# Fitting a helical minibinder to a DUF3224 protein

How can helices grip a surface where charges, hydroxyl groups and greasy side chains lie side by side? Covering a polar group costs it its water, so a binder must offer something in return. The strands and loops of this bacterial DUF3224 domain-containing protein pose that problem.

Target: MNLKVITMGDKIADFELKHRGSSFSEGENGKLIEVSDWETEGDNEVYGAVYGSLTVVHDINDPDAKTGEIRWAGEGFSPDGTKTIGFQSGTWKMSGNHEWELSMKGRDSKEGDVYTESKIALNTLTWTGTVYKG

Starting binder, 86 residues: DEELEELYRRLARELRKFARAARSEKEFREAYKDILNFMNYQALVYAEDHGIPVEEAERRFERVKRRIKRLFLRELRRVRRRLRRQ

Co-folded model of the target and the binder:
Amino acid sequence: MNLKVITMGDKIADFELKHRGSSFSEGENGKLIEVSDWETEGDNEVYGAVYGSLTVVHDINDPDAKTGEIRWAGEGFSPDGTKTIGFQSGTWKMSGNHEWELSMKGRDSKEGDVYTESKIALNTLTWTGTVYKG
Amino acid sequence: DEELEELYRRLARELRKFARAARSEKEFREAYKDILNFMNYQALVYAEDHGIPVEEAERRFERVKRRIKRLFLRELRRVRRRLRRQ
Repeated sequence: MNLKVITMGDKIADFELKHRGSSFSEGENGKLIEVSDWETEGDNEVYGAVYGSLTVVHDINDPDAKTGEIRWAGEGFSPDGTKTIGFQSGTWKMSGNHEWELSMKGRDSKEGDVYTESKIALNTLTWTGTVYKG
Repeated sequence: DEELEELYRRLARELRKFARAARSEKEFREAYKDILNFMNYQALVYAEDHGIPVEEAERRFERVKRRIKRLFLRELRRVRRRLRRQ
């Protein structure tokens, strides 16, 4: 009996992304819009070279928020010559000092419906996680 | 909420099955983490299906998570006892 079969879809890939930079802008009603850019530090086995952006909205009136919404948009250039486009959205939750756990779902052109569990650590500027079939 | 109660019953059955099958404490803890990840995914699905904010769905799922955690801790003691006898 496979201990994992009936709780989630199959694991598609583990991933590691490195932070490239962030852009900030002022939104309405005291919102701070952060778009951070991320890329693989080597080819992901499934998605290849990945480039994308994570959008987080912060609030000047709640700077100590421990949760919030996130959106991902990105593309991958796979070793087999295919190009993938994907979108996910979900939430972040503070899990430690400048560490965040992220849960997202969405879809990509290679795997269809997907779900991602991951973590960002500021001290290493690294985003690691696992993508599952949704 | 009957949908969440049914989810709890399914996950509880799976957790008990994992407890009986686990060959190590580490393997059982990994199964628990998979169940937690599944609940995070299901909260996002629930929010979409019911047209409610994700924050509200997550609040409703916290009750299920607490019940599963209590069961996990109980079953962990049983796993440890079983493994000591081997």

All structures and binding effects here are computed rather than measured, and may be mistaken. Each variant is made from, and compared with, the best design so far, the incumbent. Residues belong to the binder unless marked as the target's.

## Helix 3 and its neighbours

The starting design has no dependable placement on the target, so E55 in helix 3 has no assignable partners. What does E55->I do?

Result: Computed binding goes up, and the variant becomes the incumbent. I55 rests against target G68 and E69, where glutamate probably suffers charge repulsion.

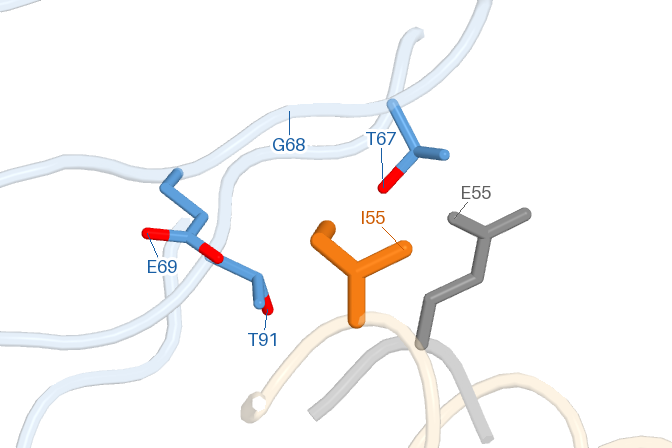
E55->I beside target T67, G68, E69 and T91, with the old side chain gray, the new orange and the target blue. The close-ups each come from a single predicted structure, whose polar contacts are dashed; the description keeps to bonds found in a majority of the models.

R10 in helix 1 has no lasting partner. N37 in helix 2 meets target E117 and makes a backbone hydrogen bond with target Y115. E58 hydrogen-bonds to target T67 and T91 and pairs with target K93. How does R10->A + N37->A + E58->M fare?

Result: It ranks higher, and all three swaps carry forward. The binder shifts, bringing A37 and Y41 against target M8 and I55 against target T67. Better nonpolar packing may explain this, though no swap is isolated.

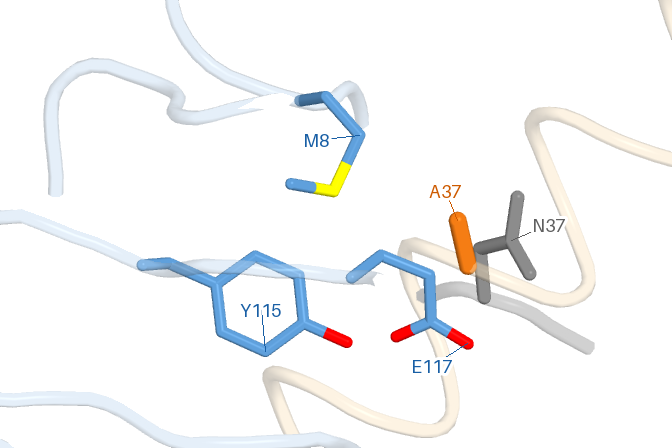
N37->A with target M8, Y115 and E117.

R13 in helix 1 makes no persistent contact. Does R13->K matter?

Result: The swap is predicted to be tolerated, and the incumbent stays. Lysine keeps the charge and likewise finds no partner.

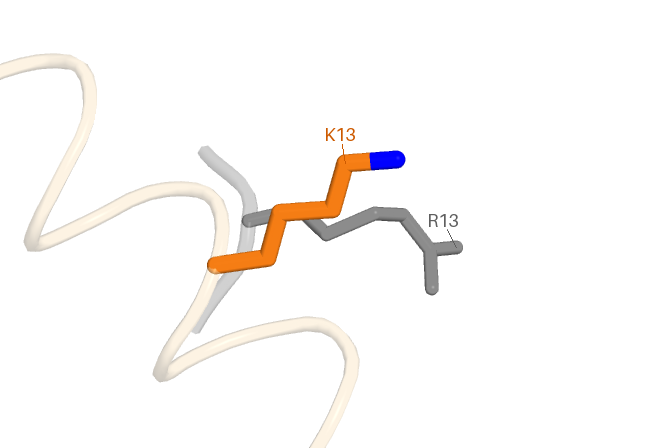
R13->K, with no target residue nearby.

E48 in helix 2 forms a salt bridge with target K105. What about E48->Y?

Result: Computed binding goes down sharply. Tyrosine engages nothing consistently, so the lost charge pair is the likely cause.

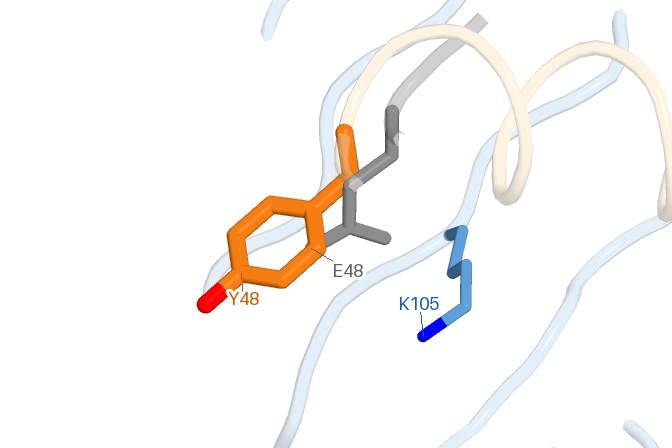
E48->Y with target K105.

F61 in helix 3 has no regular target partner. What follows from F61->A?

Result: It ranks about level and is not kept. Alanine is equally unengaged, although N40 gains a hydrogen bond to target S103.

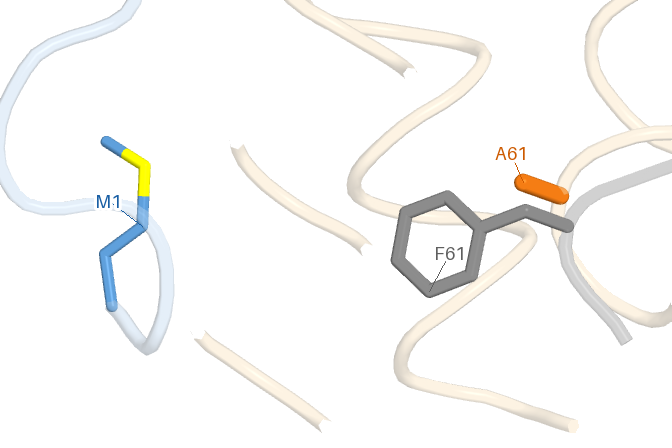
F61->A with target M1.

## Around the target's N-terminal segment

A10 grazes target I6, D49 has no partner, and M58 brushes target T91 and S103. Where does A10->P + D49->N + M58->I land?

Result: It ranks lower. P10 and I58 sit more snugly on target I6 and T91, respectively, but V54 leaves target E69 and E62 loses its salt bridge to target K93. Those losses, or proline straining helix 1, may be responsible.

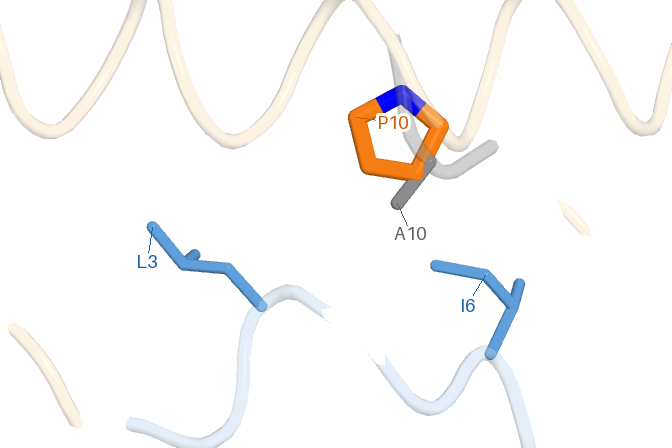
A10->P with target L3 and I6.

A37 meets target M8 and Y115, F38 lies along target V5 through M8, and F61 is unengaged. What does A37->P + F38->Y + F61->H bring?

Result: The variant underperforms in silico. Its contacts offer no explanation: the old ones persist, P37 adds target E117, and Y38 hydrogen-bonds to the backbone of target V5. Proline might disturb helix 2.

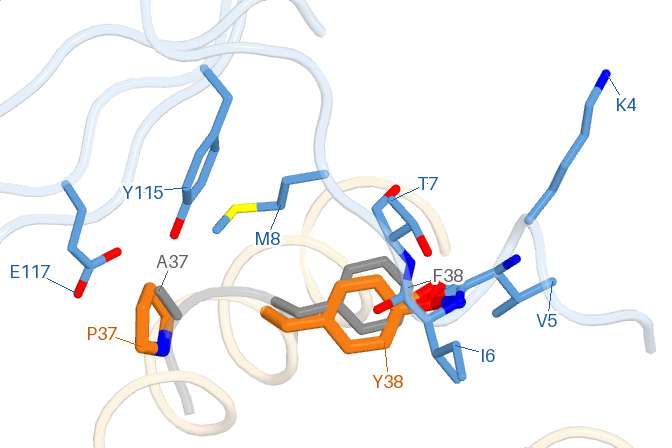
F38->Y + A37->P with target K4 through M8, Y115 and E117.

Y41 in helix 2 nestles among target M8, Y115 and G134. How does Y41->D compare?

Result: It is predicted to be severely damaging. No reliable binding arrangement emerges, plausibly because a small, charged group cannot replace the ring's broad surface.

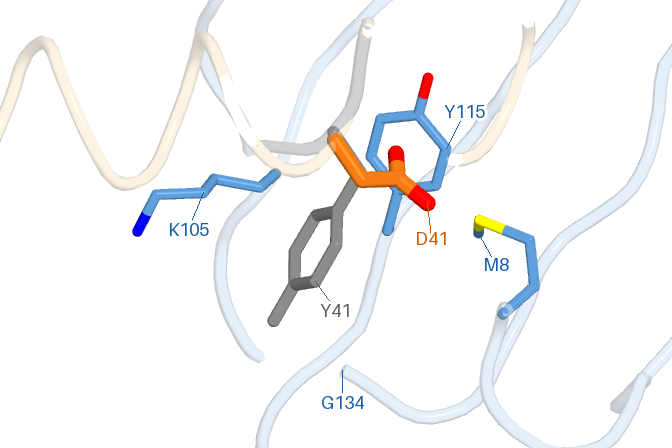
Y41->D overlaid on the incumbent's pose, with target M8, K105, Y115 and G134.

E3, early in helix 1, has no settled contact. What happens with E3->I?

Result: Computed binding holds about steady, so E3 remains. I3 reaches target M1 while I55 loses target T67, perhaps an even trade.

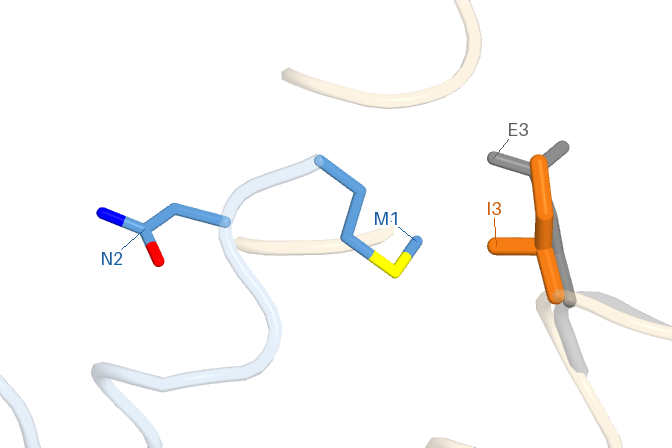
E3->I with target M1 and N2.

## Helices 2 and 3 over the strands

V54 in helix 3 sits against target E69 and T91. What does one more carbon, V54->I, do?

Result: The swap is predicted to destabilize the complex. I54 meets target G90 and T91, while I55 loses target T67 and T91, suggesting that this particular shape displaces its neighbour.

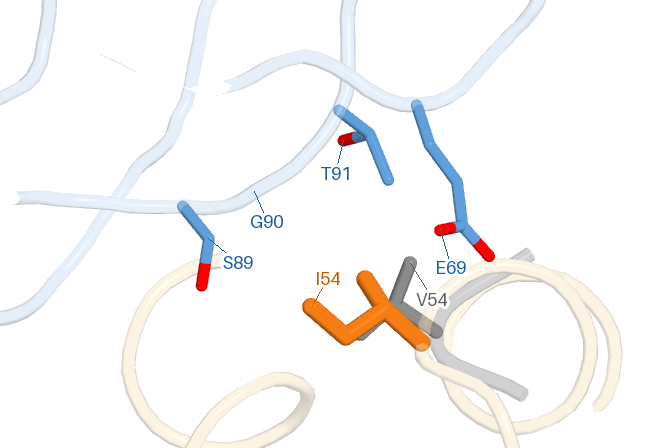
V54->I with target E69, S89, G90 and T91.

M39 in helix 2 has no sustained target contact. Does M39->I change anything?

Result: It is predicted to be advantageous and joins the incumbent. I39 also has no partner. N40 gains a hydrogen bond to target S103, but F61->A produces that bond without benefit, so the contacts leave the gain unexplained.

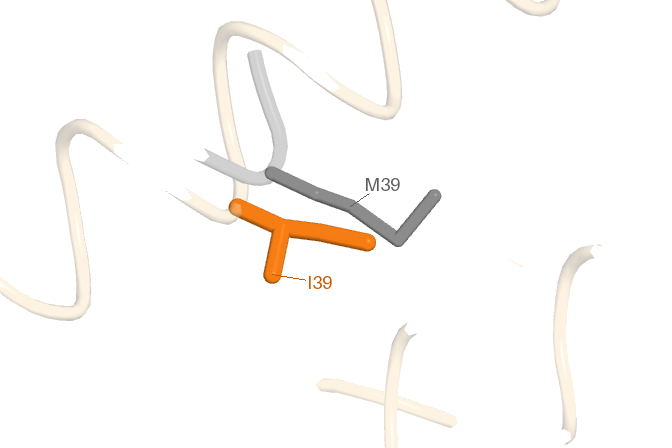
M39->I, with no target residue nearby.

V54 still touches target E69 and T91. What of V54->H?

Result: The ranking hardly moves, and valine stays. Histidine lies against target S89 and G90, and N40 loses its bond to target S103. Size alone apparently does not govern position 54.

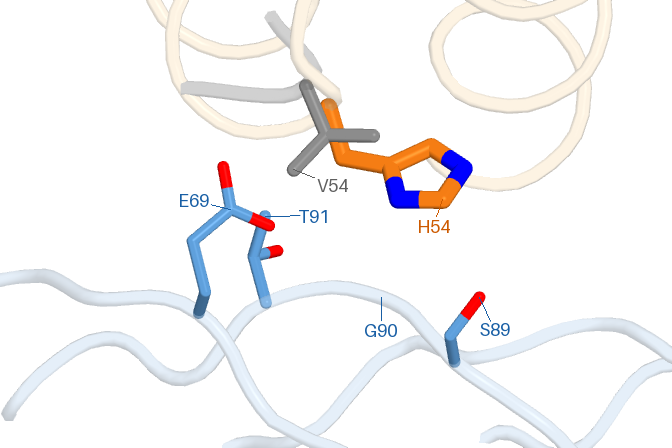
V54->H with target E69, S89, G90 and T91.

A37 meets target Y115 and E117, Y41 covers target M8, Y115 and G134, and L44 spans target S103 through K105 and Y115. How does A37->R + Y41->N + L44->D perform?

Result: It ranks far lower. The binder sits differently, with R37 forming salt bridges to target E101 and E117, N41 hydrogen-bonding to target S103 and Y115, and D44 unengaged. These polar links seem poor compensation for the lost packing.

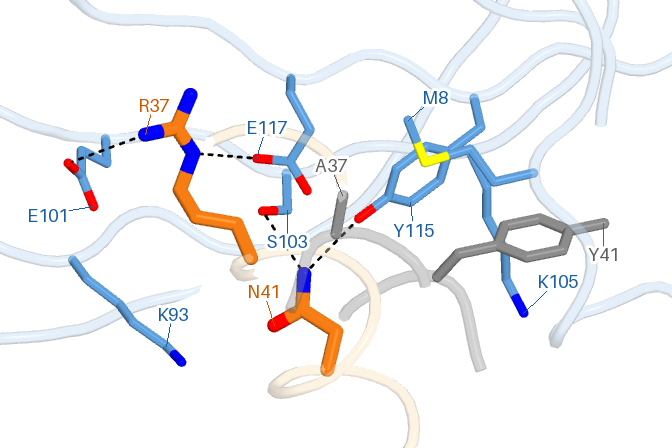
A37->R + Y41->N with target M8, E101, S103, Y115 and E117.

F18 in helix 1 lacks a partner, N40 hydrogen-bonds to target S103 and E117, and Y41 lies among target M8, Y115 and G134. What comes of F18->M + N40->I + Y41->F?

Result: Computed binding drops steeply, and the binder has no trustworthy placement. Removing hydrogen-bonding groups at 40 and 41 is a plausible cause, though the three effects cannot be separated.

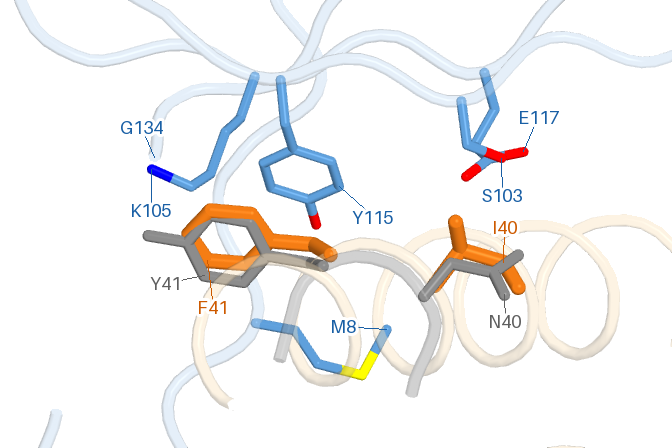
Y41->F + N40->I with target M8, S103, K105, Y115, E117 and G134.

## Across the three-helix face

L11 and E14 in helix 1 both lean on target I6, and V54 on target E69 and T91. Where does L11->V + E14->Q + V54->P land?

Result: It outperforms the incumbent in silico by a wide margin and replaces it. V11 disengages, Q14 skims target M8, and P54 keeps target E69. Elsewhere, A10 settles on target I6, F18 reaches target M8, and D34 hydrogen-bonds to target Y132, while A37, Y41 and L44 each give up some contact. The helices may seat better overall, but no single swap earns the credit.

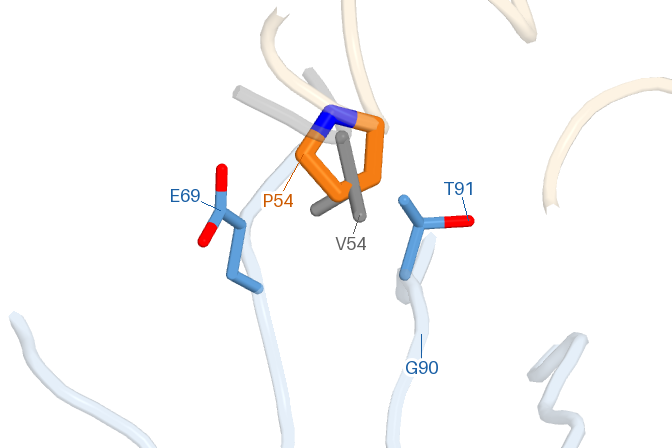
V54->P with target E69, G90 and T91.

F38 covers target I6 through M8, L44 target G90 and S103 through K105, and I55 target T67 through E69. What does F38->P + L44->Y + I55->W do?

Result: It is predicted to destabilize the complex greatly, leaving no credible docking. Proline may distort helix 2, and the large rings may not fit against the strands.

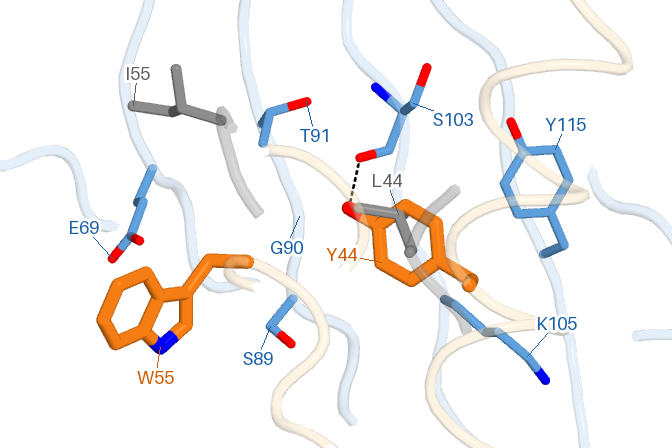
L44->Y + I55->W with target E69, G90, T91, S103, K105 and Y115.

In helix 2, D34 hydrogen-bonds to target Y132 and Q42 just reaches target L3 and K4. M58 rests on target T91. What about D34->I + Q42->W + M58->H?

Result: The variant underperforms badly in silico. W42 engages target M1 and L3, but positions 34 and 37 lose target Y132, and F18 and I35 lose target M8. Contacts at the chain's tip probably cannot repay those losses.

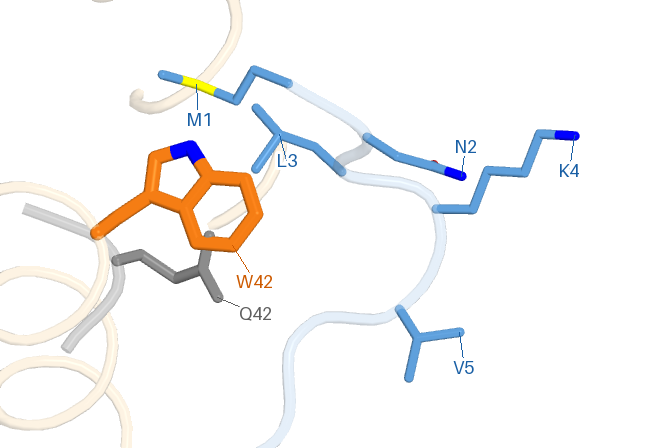
Q42->W with target M1 through V5.

K33 in helix 2 makes glancing contact with target Y132. Does reversing its charge, K33->E, matter?

Result: Computed binding is essentially unchanged, and the incumbent stands. E33 is just as peripheral, which may explain the indifference. L7 gains target I6 as F18 loses target M8.

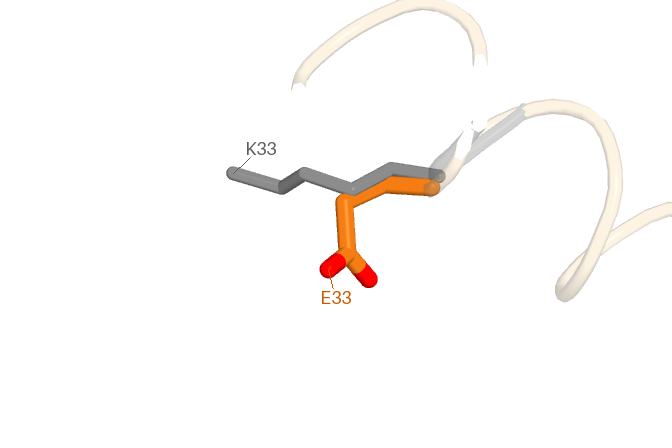
K33->E, with no target residue close enough to draw.

## The whole interface

The best design ranks far above the start and carries R10->A + L11->V + E14->Q + N37->A + M39->I + V54->P + E55->I + E58->M.

Final binder: DEELEELYRAVARQLRKFARAARSEKEFREAYKDILAFINYQALVYAEDHGIPPIEAMRRFERVKRRIKRLFLRELRRVRRRLRRQ

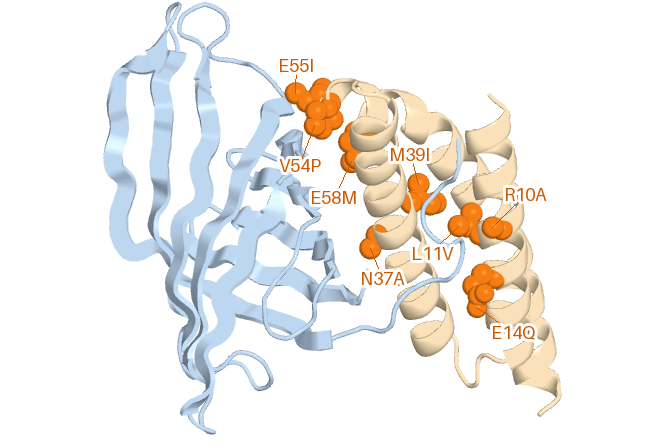
The final complex, target pale blue and binder pale orange, with side chains changed from the start as orange spheres.

What does this target want? The predictions favor an interface centred on helix 2. Single swaps give the clearest support to an aromatic rather than an acid at 41 beside target Y115, an acid at 48 facing target K105, and an aliphatic side chain at 55 over target T67 through E69.

Modelled contacts and grouped swaps suggest the rest: phenylalanine at 38 along target I6 through M8, leucine at 44 across target S103 through K105, and hydrogen-bonding groups at 34 for target Y132 and at 40 for target S103 and E117.

The predictions disfavor exchanging the central packing residues for small polar ones, and isoleucine at 54. More tentatively, they warn against bulky rings at 44 and 55 and proline at 10, 37 or 38, although proline at 54 belongs to the favored design.